An aspartate on a β-strand, with a glutamate as its next neighbour, gives an acidic character to the site considered here. The target is the biotin carboxyl carrier protein of bacterial acetyl-CoA carboxylase, and the binder is a 124-residue nanobody. All structures and effects are computed rather than measured, with each outcome obtained by comparing modelled interfaces.

Target sequence: MADKKKETDVKKVRELVEMMKENDLVEIEIVDGENKILLKRPQPTQPVVNQVPMPAAPAAPQAPAPQAAAPAPAQAEAAPAQDEGLDEIIAPMVGTFYTAPSPDSDPYVKVGSKVDPDTVVCIVEAMKVMNEIKAETTGTIVEVLRKAGEAVEYGQPLFKVKPD

Starting nanobody sequence: QVQLQESGGGLVQAGGSLRLSCATSTHSFSIRSMAWFRQAPGKEREFVAVLNTLNGRTDYANSVKNRFTISRDNAKNTVYLQMNSLKPEDTAVYYCAALTKNFRSVRPSRYGNWGQGTQVTVSS

Predicted starting complex, target first:
Amino acid sequence: MADKKKETDVKKVRELVEMMKENDLVEIEIVDGENKILLKRPQPTQPVVNQVPMPAAPAAPQAPAPQAAAPAPAQAEAAPAQDEGLDEIIAPMVGTFYTAPSPDSDPYVKVGSKVDPDTVVCIVEAMKVMNEIKAETTGTIVEVLRKAGEAVEYGQPLFKVKPD
Amino acid sequence: QVQLQESGGGLVQAGGSLRLSCATSTHSFSIRSMAWFRQAPGKEREFVAVLNTLNGRTDYANSVKNRFTISRDNAKNTVYLQMNSLKPEDTAVYYCAALTKNFRSVRPSRYGNWGQGTQVTVSS
């Protein structure tokens, strides 16, 4: 009888569910050759002190069709102040931006400083670890885009560099 | 080394649209920028568009602004170039490029990782 096999499987599943309840298991997976049984329970939610980034931000630019209003900033910005050909050094991690190795030290670089790929240009502090950020390119610093103590996100521009 | 594979090129009439795709290798998490360049016959390779893979910010060459859109699908490790309102001047071999260093550039010489190229031909 076809239902005999299904009834056996249901009994096995019920036993596994009971075992999961008794042992507070969240997931159980049984692999028997070609057969695989996977049971999952909802995980308890841990209180997340800060899944939200510290500096709250900005209206996400989630693309609502937003730019339905794509009112061209082009009006003012298309004016011309284009930095064509400049490179941007970007943040490789989330953290706090600092221009110097300590509050009492001079900044690593400033506008007009020449850099090579190994030149340290700033620190990004993450989880109390100070990470030295190298330029990774050759050129001259044209602009420092962040202030010391500012939070930075992945990929956020930190410096503009005029390449050699 | 990151490997890049372009697809989606072809022949299209002026005013038409194409979408190019660039799939990346399994080391895609090291990529900081993805860019599209193009090279018409007898010309140097020129910048088309760039995407910051860490935060999704984009930039475009003036000649394609408002007609082309670069985007990505994180689940597929694929970057796209949607090309609308195509003109015969857009005829070129289109190249996908990747930069694994922590800077953004519009210069071909800064990119060390390139695809093989895909031909886009726009007939008048």

Residues are numbered sequentially along each chain, without an antibody numbering scheme. In the starting model, the nanobody's CDR3 loop lies along a target strand, where its N102 and R104 form backbone hydrogen bonds with target I90 and E88, respectively. Binder S105 and R110 engage the aspartate, D87, while CDR2 meets the target loop containing Y154 and G155. Each candidate is made from, and compared with, the best design so far, called the template. Mutations are always in the binder.

The first candidate carries F103Q in CDR3 and is a much poorer predicted binder. The phenylalanine rests against target D87, E136 and T137, whereas with glutamine the model cannot place the nanobody reliably. Although those target residues are polar, they also present carbon surfaces, which a nonpolar side chain probably covers better than an amide does.

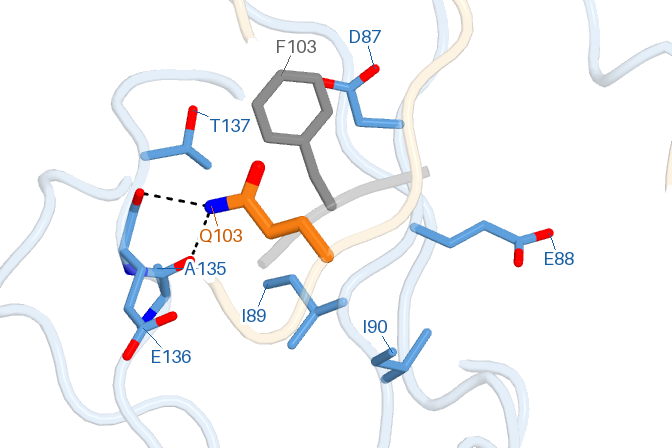
F103Q is shown with target D87 to I90 and A135 to T137, with the old side chain in gray, the new one in orange and target residues in blue. These views use one predicted model apiece and draw its polar contacts as dashes; a bond that most other predictions lack is treated as absent in the text.

With K101G, also in CDR3, predicted binding is reduced. The lysine lies against target E136, and the glycine variant yields no dependable binding arrangement. Glycine removes the side chain and loosens the backbone, either of which could unsettle the loop. The starting design remains the template.

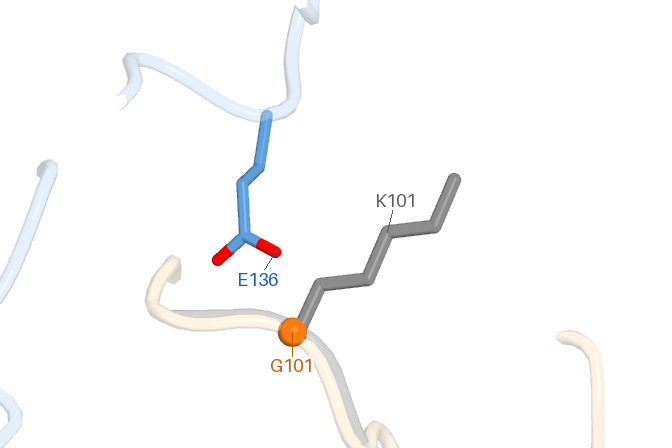
K101G is shown near target E136, with the variant laid onto the earlier design's pose.

Combining N52Q in CDR2 with F103I in CDR3 gives a better predicted binder. N52 hydrogen-bonds to the backbone of target G155, while the longer Q52 only grazes G155 and I90. I103 retains the phenylalanine's contact with target E136 and T137 but not with D87, and binder L54 loses contact with G155. These losses do not explain the gain, and neither mutation can be credited alone. Both are carried forward in the new template.

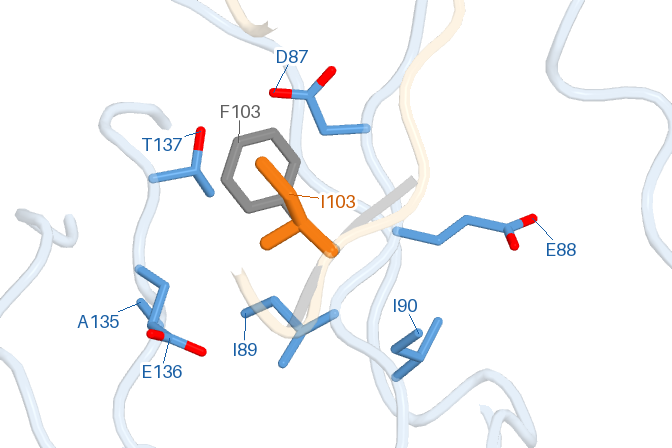
F103I is shown with target D87 to I90 and A135 to T137.

S105T in CDR3 leaves predicted binding essentially unchanged. Threonine preserves the serine's hydroxyl group and its hydrogen bond to target D87, although the nanobody settles in a different position. The extra methyl group appears to be tolerated without adding anything here, and the template keeps serine.

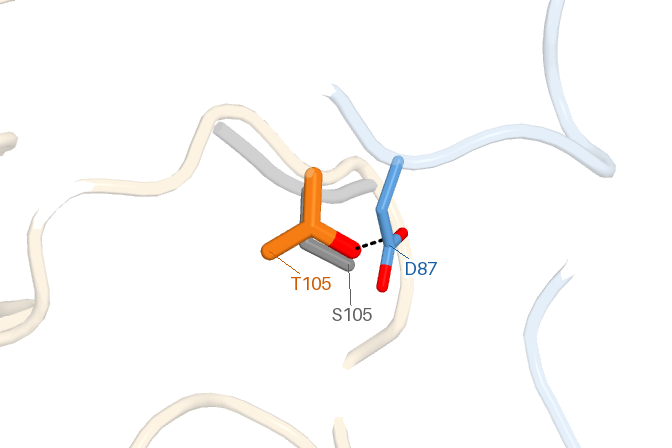
S105T is shown near target D87, with the old binder laid onto the new pose.

For N55R in CDR2, the predicted effect is about neutral. The asparagine's hydrogen bond to the backbone of target Y154 gives way to a salt bridge with E153 and contact along Y154, G155 and Q156. As the nanobody repositions, its Q52 hydrogen-bonds to the G155 backbone and its R57 pairs with target E88. A richer set of contacts thus need not improve the prediction, perhaps because exposed charges interact nearly as well with water. The mutation is not retained.

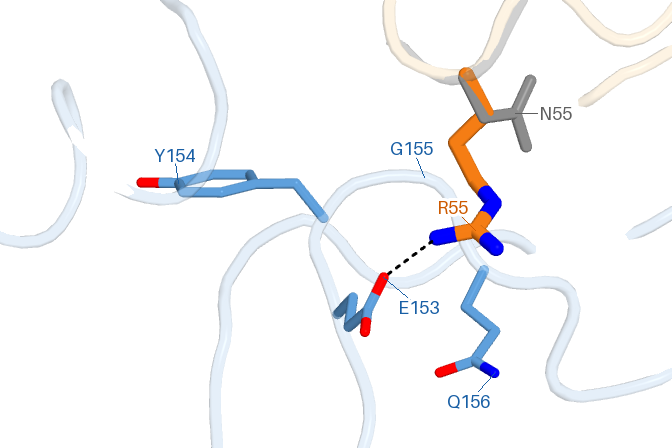
N55R is shown with target E153, Y154, G155 and Q156, with the old binder laid onto the new pose.

The V106A candidate is less likely to bind, by the model. In the template, this CDR3 valine touches target Q82, just ahead of the strand bearing D87. Alanine makes no lasting contact with the target. The shorter side chain plausibly gives up useful packing, or some support for the loop itself, and valine stays.

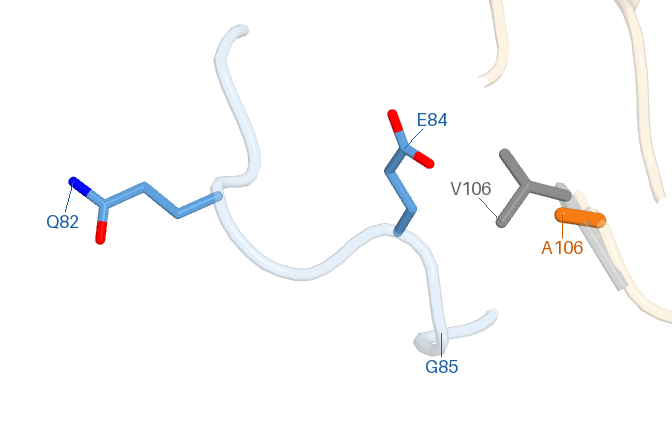
V106A is shown with target Q82, E84 and G85.

R57L in CDR2 has a negative predicted effect. The arginine only brushes target G155 and P157, and leucine has no consistent partner on the target. So slight a contact hardly accounts for the result. The loss of a long, positively charged side chain near an acidic surface may matter more.

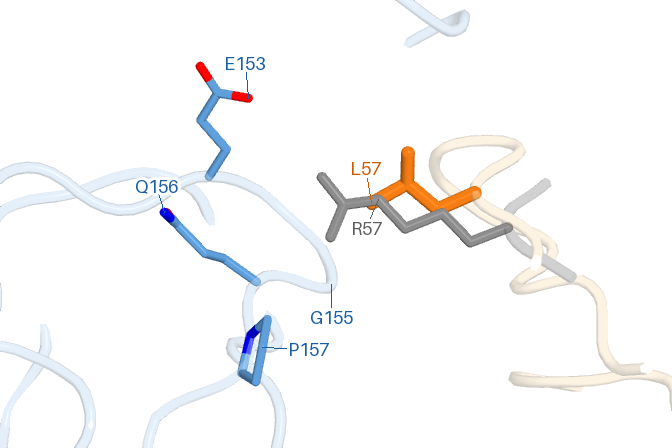
R57L is shown with target E153, G155, Q156 and P157.

Predicted binding is sharply reduced by I103H. Isoleucine sits against target E136 and T137, but the histidine variant cannot be docked with confidence. Histidine has a ring, as the original phenylalanine does, yet shares the polarity of glutamine. Taken together, the four residues suggest that nonpolar character matters more at this position than aromatic shape.

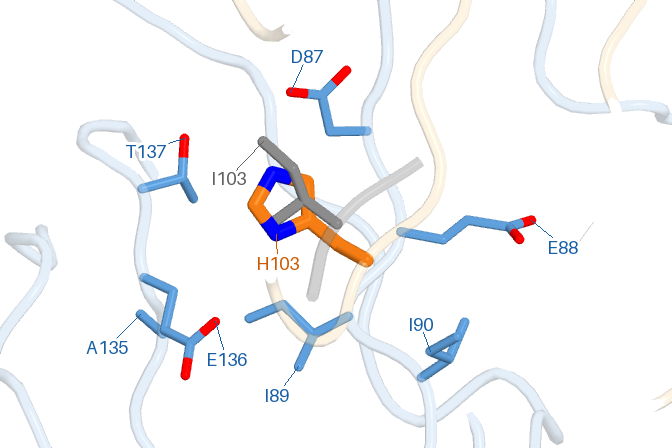
I103H is shown with target D87 to I90 and A135 to T137.

S105A makes the nanobody a far poorer predicted binder. Without the hydroxyl, the hydrogen bond to target D87 disappears, the alanine makes only glancing contact with the aspartate, and the binding position changes. Since serine and alanine differ by just that group, the comparison points to the hydrogen bond as an important anchor.

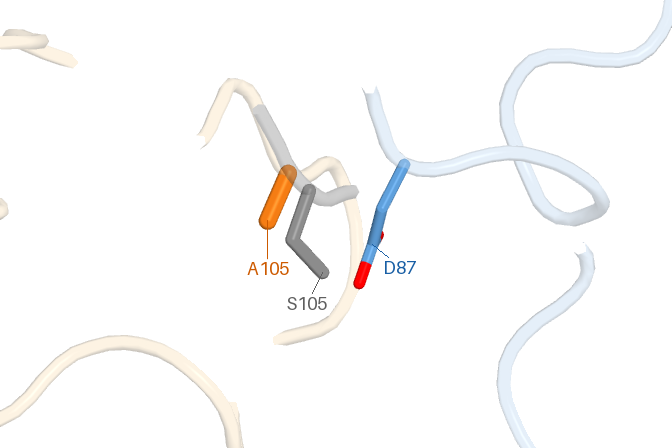
S105A is shown near target D87, with the old binder laid onto the new pose.

The S105R candidate is much less likely to bind, by the model. The serine's hydrogen bond to target D87 is given up, and no trustworthy complex emerges. Arginine could in principle pair with an aspartate, but it is probably too long for a position where a short hydroxyl side chain already reaches its partner.

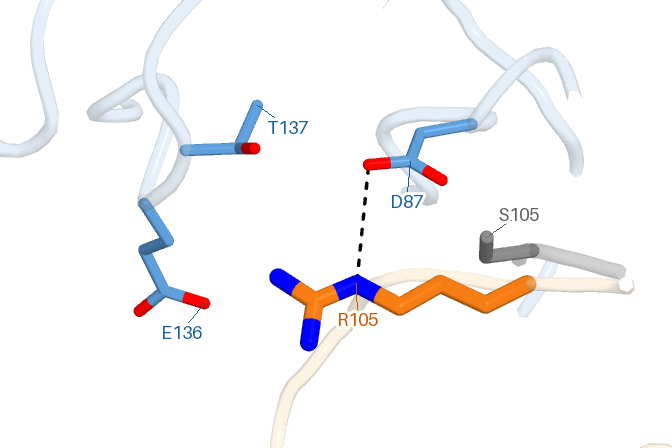
S105R is shown with target D87, E136 and T137.

For K101I, the predicted effect is strongly negative. Isoleucine still touches target E136, as lysine does, but the nanobody moves, and its I103 exchanges contact with E136 for contact with D87. Merely touching the glutamate is evidently insufficient. Glycine and isoleucine both lack the lysine's reach and positive charge, which may suit this acidic neighbour even without a modelled salt bridge.

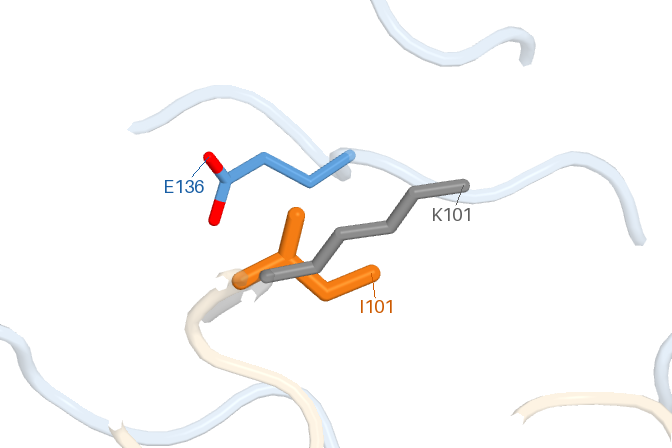
K101I is shown near target E136, with the old binder laid onto the new pose.

With S105I, predicted binding falls steeply. Isoleucine cannot reproduce the serine's hydrogen bond to target D87, and the model finds no convincing placement for the binder. Isoleucine is β-branched like the tolerated threonine, so the missing hydroxyl, possibly with the added bulk, is a likelier cause than branching.

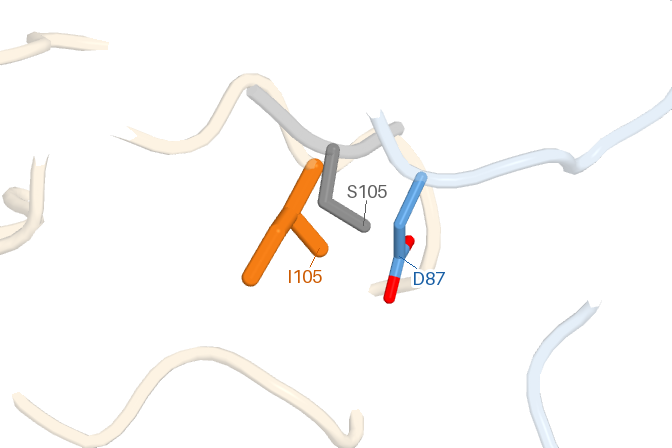
S105I is shown near target D87, with the variant laid onto the earlier design's pose.

R57N yields a poorer predicted binder. The arginine's faint contact with target G155 and P157 is lost, asparagine forms no persistent contact in its place, and the nanobody reorients. A polar replacement thus fails to stand in for arginine just as a nonpolar one does, consistent with a role for charge or length. The template is still the N52Q, F103I design.

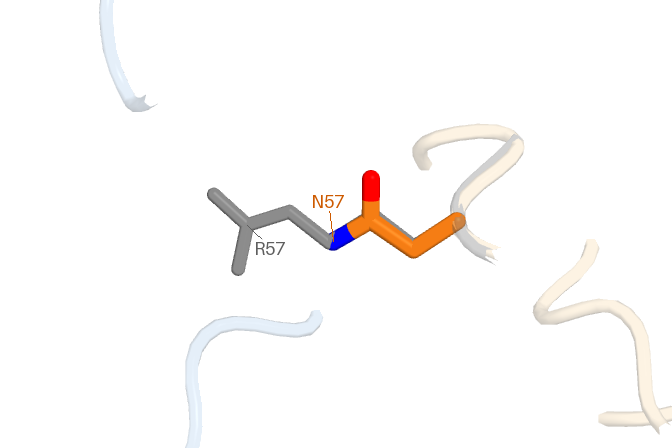
R57N is shown with the old binder laid onto the new pose and no target residue close enough to be drawn.

Predicted binding is improved by R104W in CDR3. In this template, the arginine lies against target E88 and shares a backbone hydrogen bond with it, but no longer forms the salt bridge seen in the starting model. Tryptophan keeps both the packing and the backbone bond. The nanobody adjusts its position, and its R57 gains a salt bridge with E88. The broad indole ring may cover the strand better while leaving the carboxylate available to R57. This candidate becomes the template.

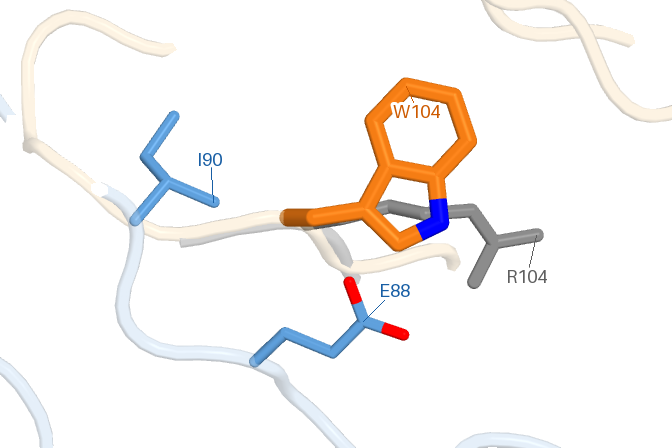
R104W is shown with target E88 and I90, with the old binder laid onto the new pose.

S105T, now made alongside W104, has a positive predicted effect. Threonine maintains the hydrogen bond to target D87 and, with some movement of the binder, also presses against that residue. This packing is absent from the earlier S105T candidate, which suggests that the value of the methyl group depends on how the neighbouring residue seats the loop. T105 joins the template.

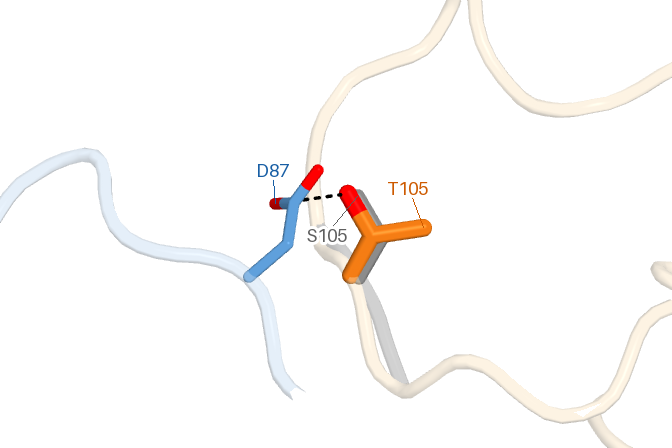
S105T is shown beside target D87, with the old binder laid onto the new pose.

The CDR1 mutation R32L reduces predicted binding. Neither arginine nor leucine is in regular contact with the target, so the effect appears indirect. The nanobody shifts, and its N102 loses a hydrogen bond to target E136 while gaining contact with I90 and hydrogen bonds to the backbones of I90 and K134. R32 may help to support CDR3 or to complement the target's negative charge, though the contacts do not settle this. Arginine is kept.

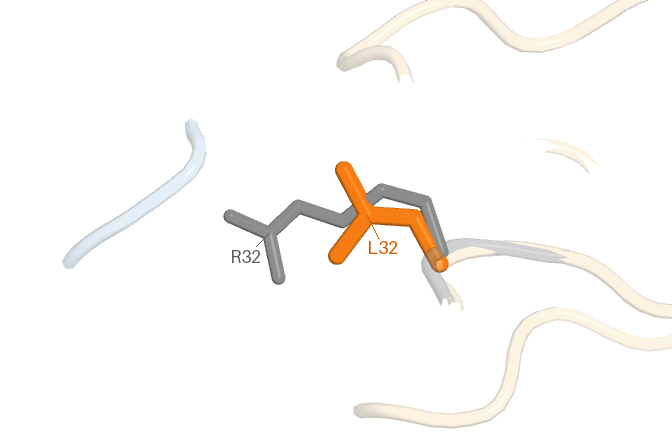
R32L is shown with the old binder laid onto the new pose and no target residue near enough to be drawn.

With R57H, the nanobody is far less likely to bind, by the model. In the current template R57 forms a salt bridge with target E88, whereas histidine holds no stable contact and the binder is displaced. Being shorter and mostly uncharged at neutral pH, histidine is probably unable to sustain that pairing. The template is retained.

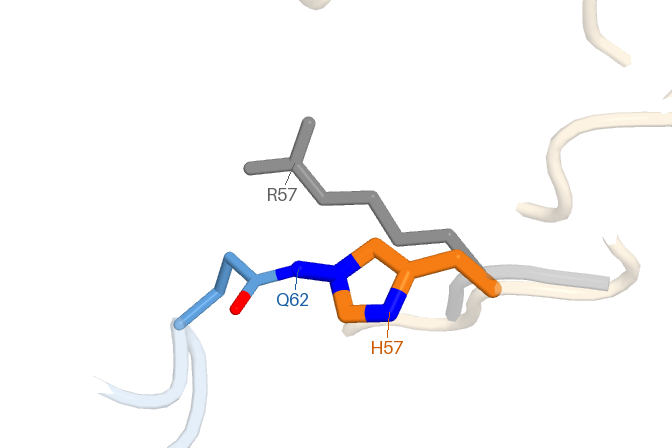
R57H is shown with target Q62, with the old binder laid onto the new pose.

The best design overall carries N52Q, F103I, R104W and S105T. It is a much better predicted binder than the starting nanobody, and its interface is modelled with confidence.

Final nanobody sequence: QVQLQESGGGLVQAGGSLRLSCATSTHSFSIRSMAWFRQAPGKEREFVAVLQTLNGRTDYANSVKNRFTISRDNAKNTVYLQMNSLKPEDTAVYYCAALTKNIWTVRPSRYGNWGQGTQVTVSS

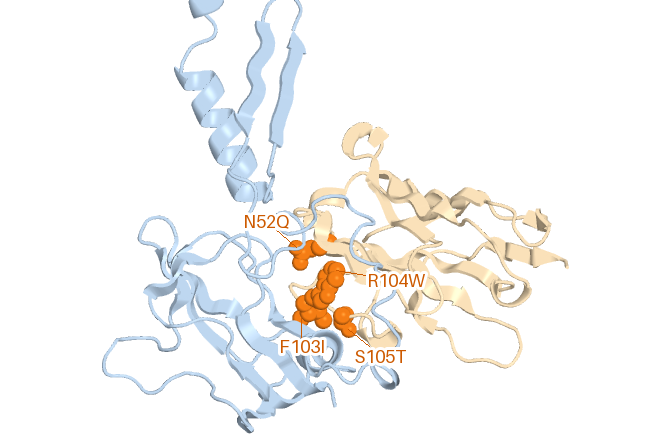
The whole final complex is shown with the target in pale blue, the binder in pale orange and the side chains that differ from the start as orange spheres.

For this target, the predictions favor a CDR3 that pairs with the exposed strand, through backbone hydrogen bonds from binder positions 102 and 104 to target I90 and E88. Position 103 calls for a nonpolar side chain, such as isoleucine or phenylalanine, against target E136 and T137. Position 105 calls for a small hydroxyl side chain directed at target D87, with threonine preferred once tryptophan occupies position 104. Around this core, the model favors long, positively charged residues, with R57 paired to target E88 and K101 beside target E136. In the final model, binder R110 also pairs with target D87, N102 hydrogen-bonds to E136, and Q52 and L54 meet G155 and Y154, although none of these binder residues is tested on its own.

The changes to avoid, according to the predictions, are polar residues at 103, loss of the hydroxyl at 105, shortening of V106, and removal of the basic side chains at 32, 57 and 101. Positive charge is not favored everywhere, however: arginine brings no predicted gain at 55, is strongly disfavored at 105, and is surpassed by tryptophan at 104.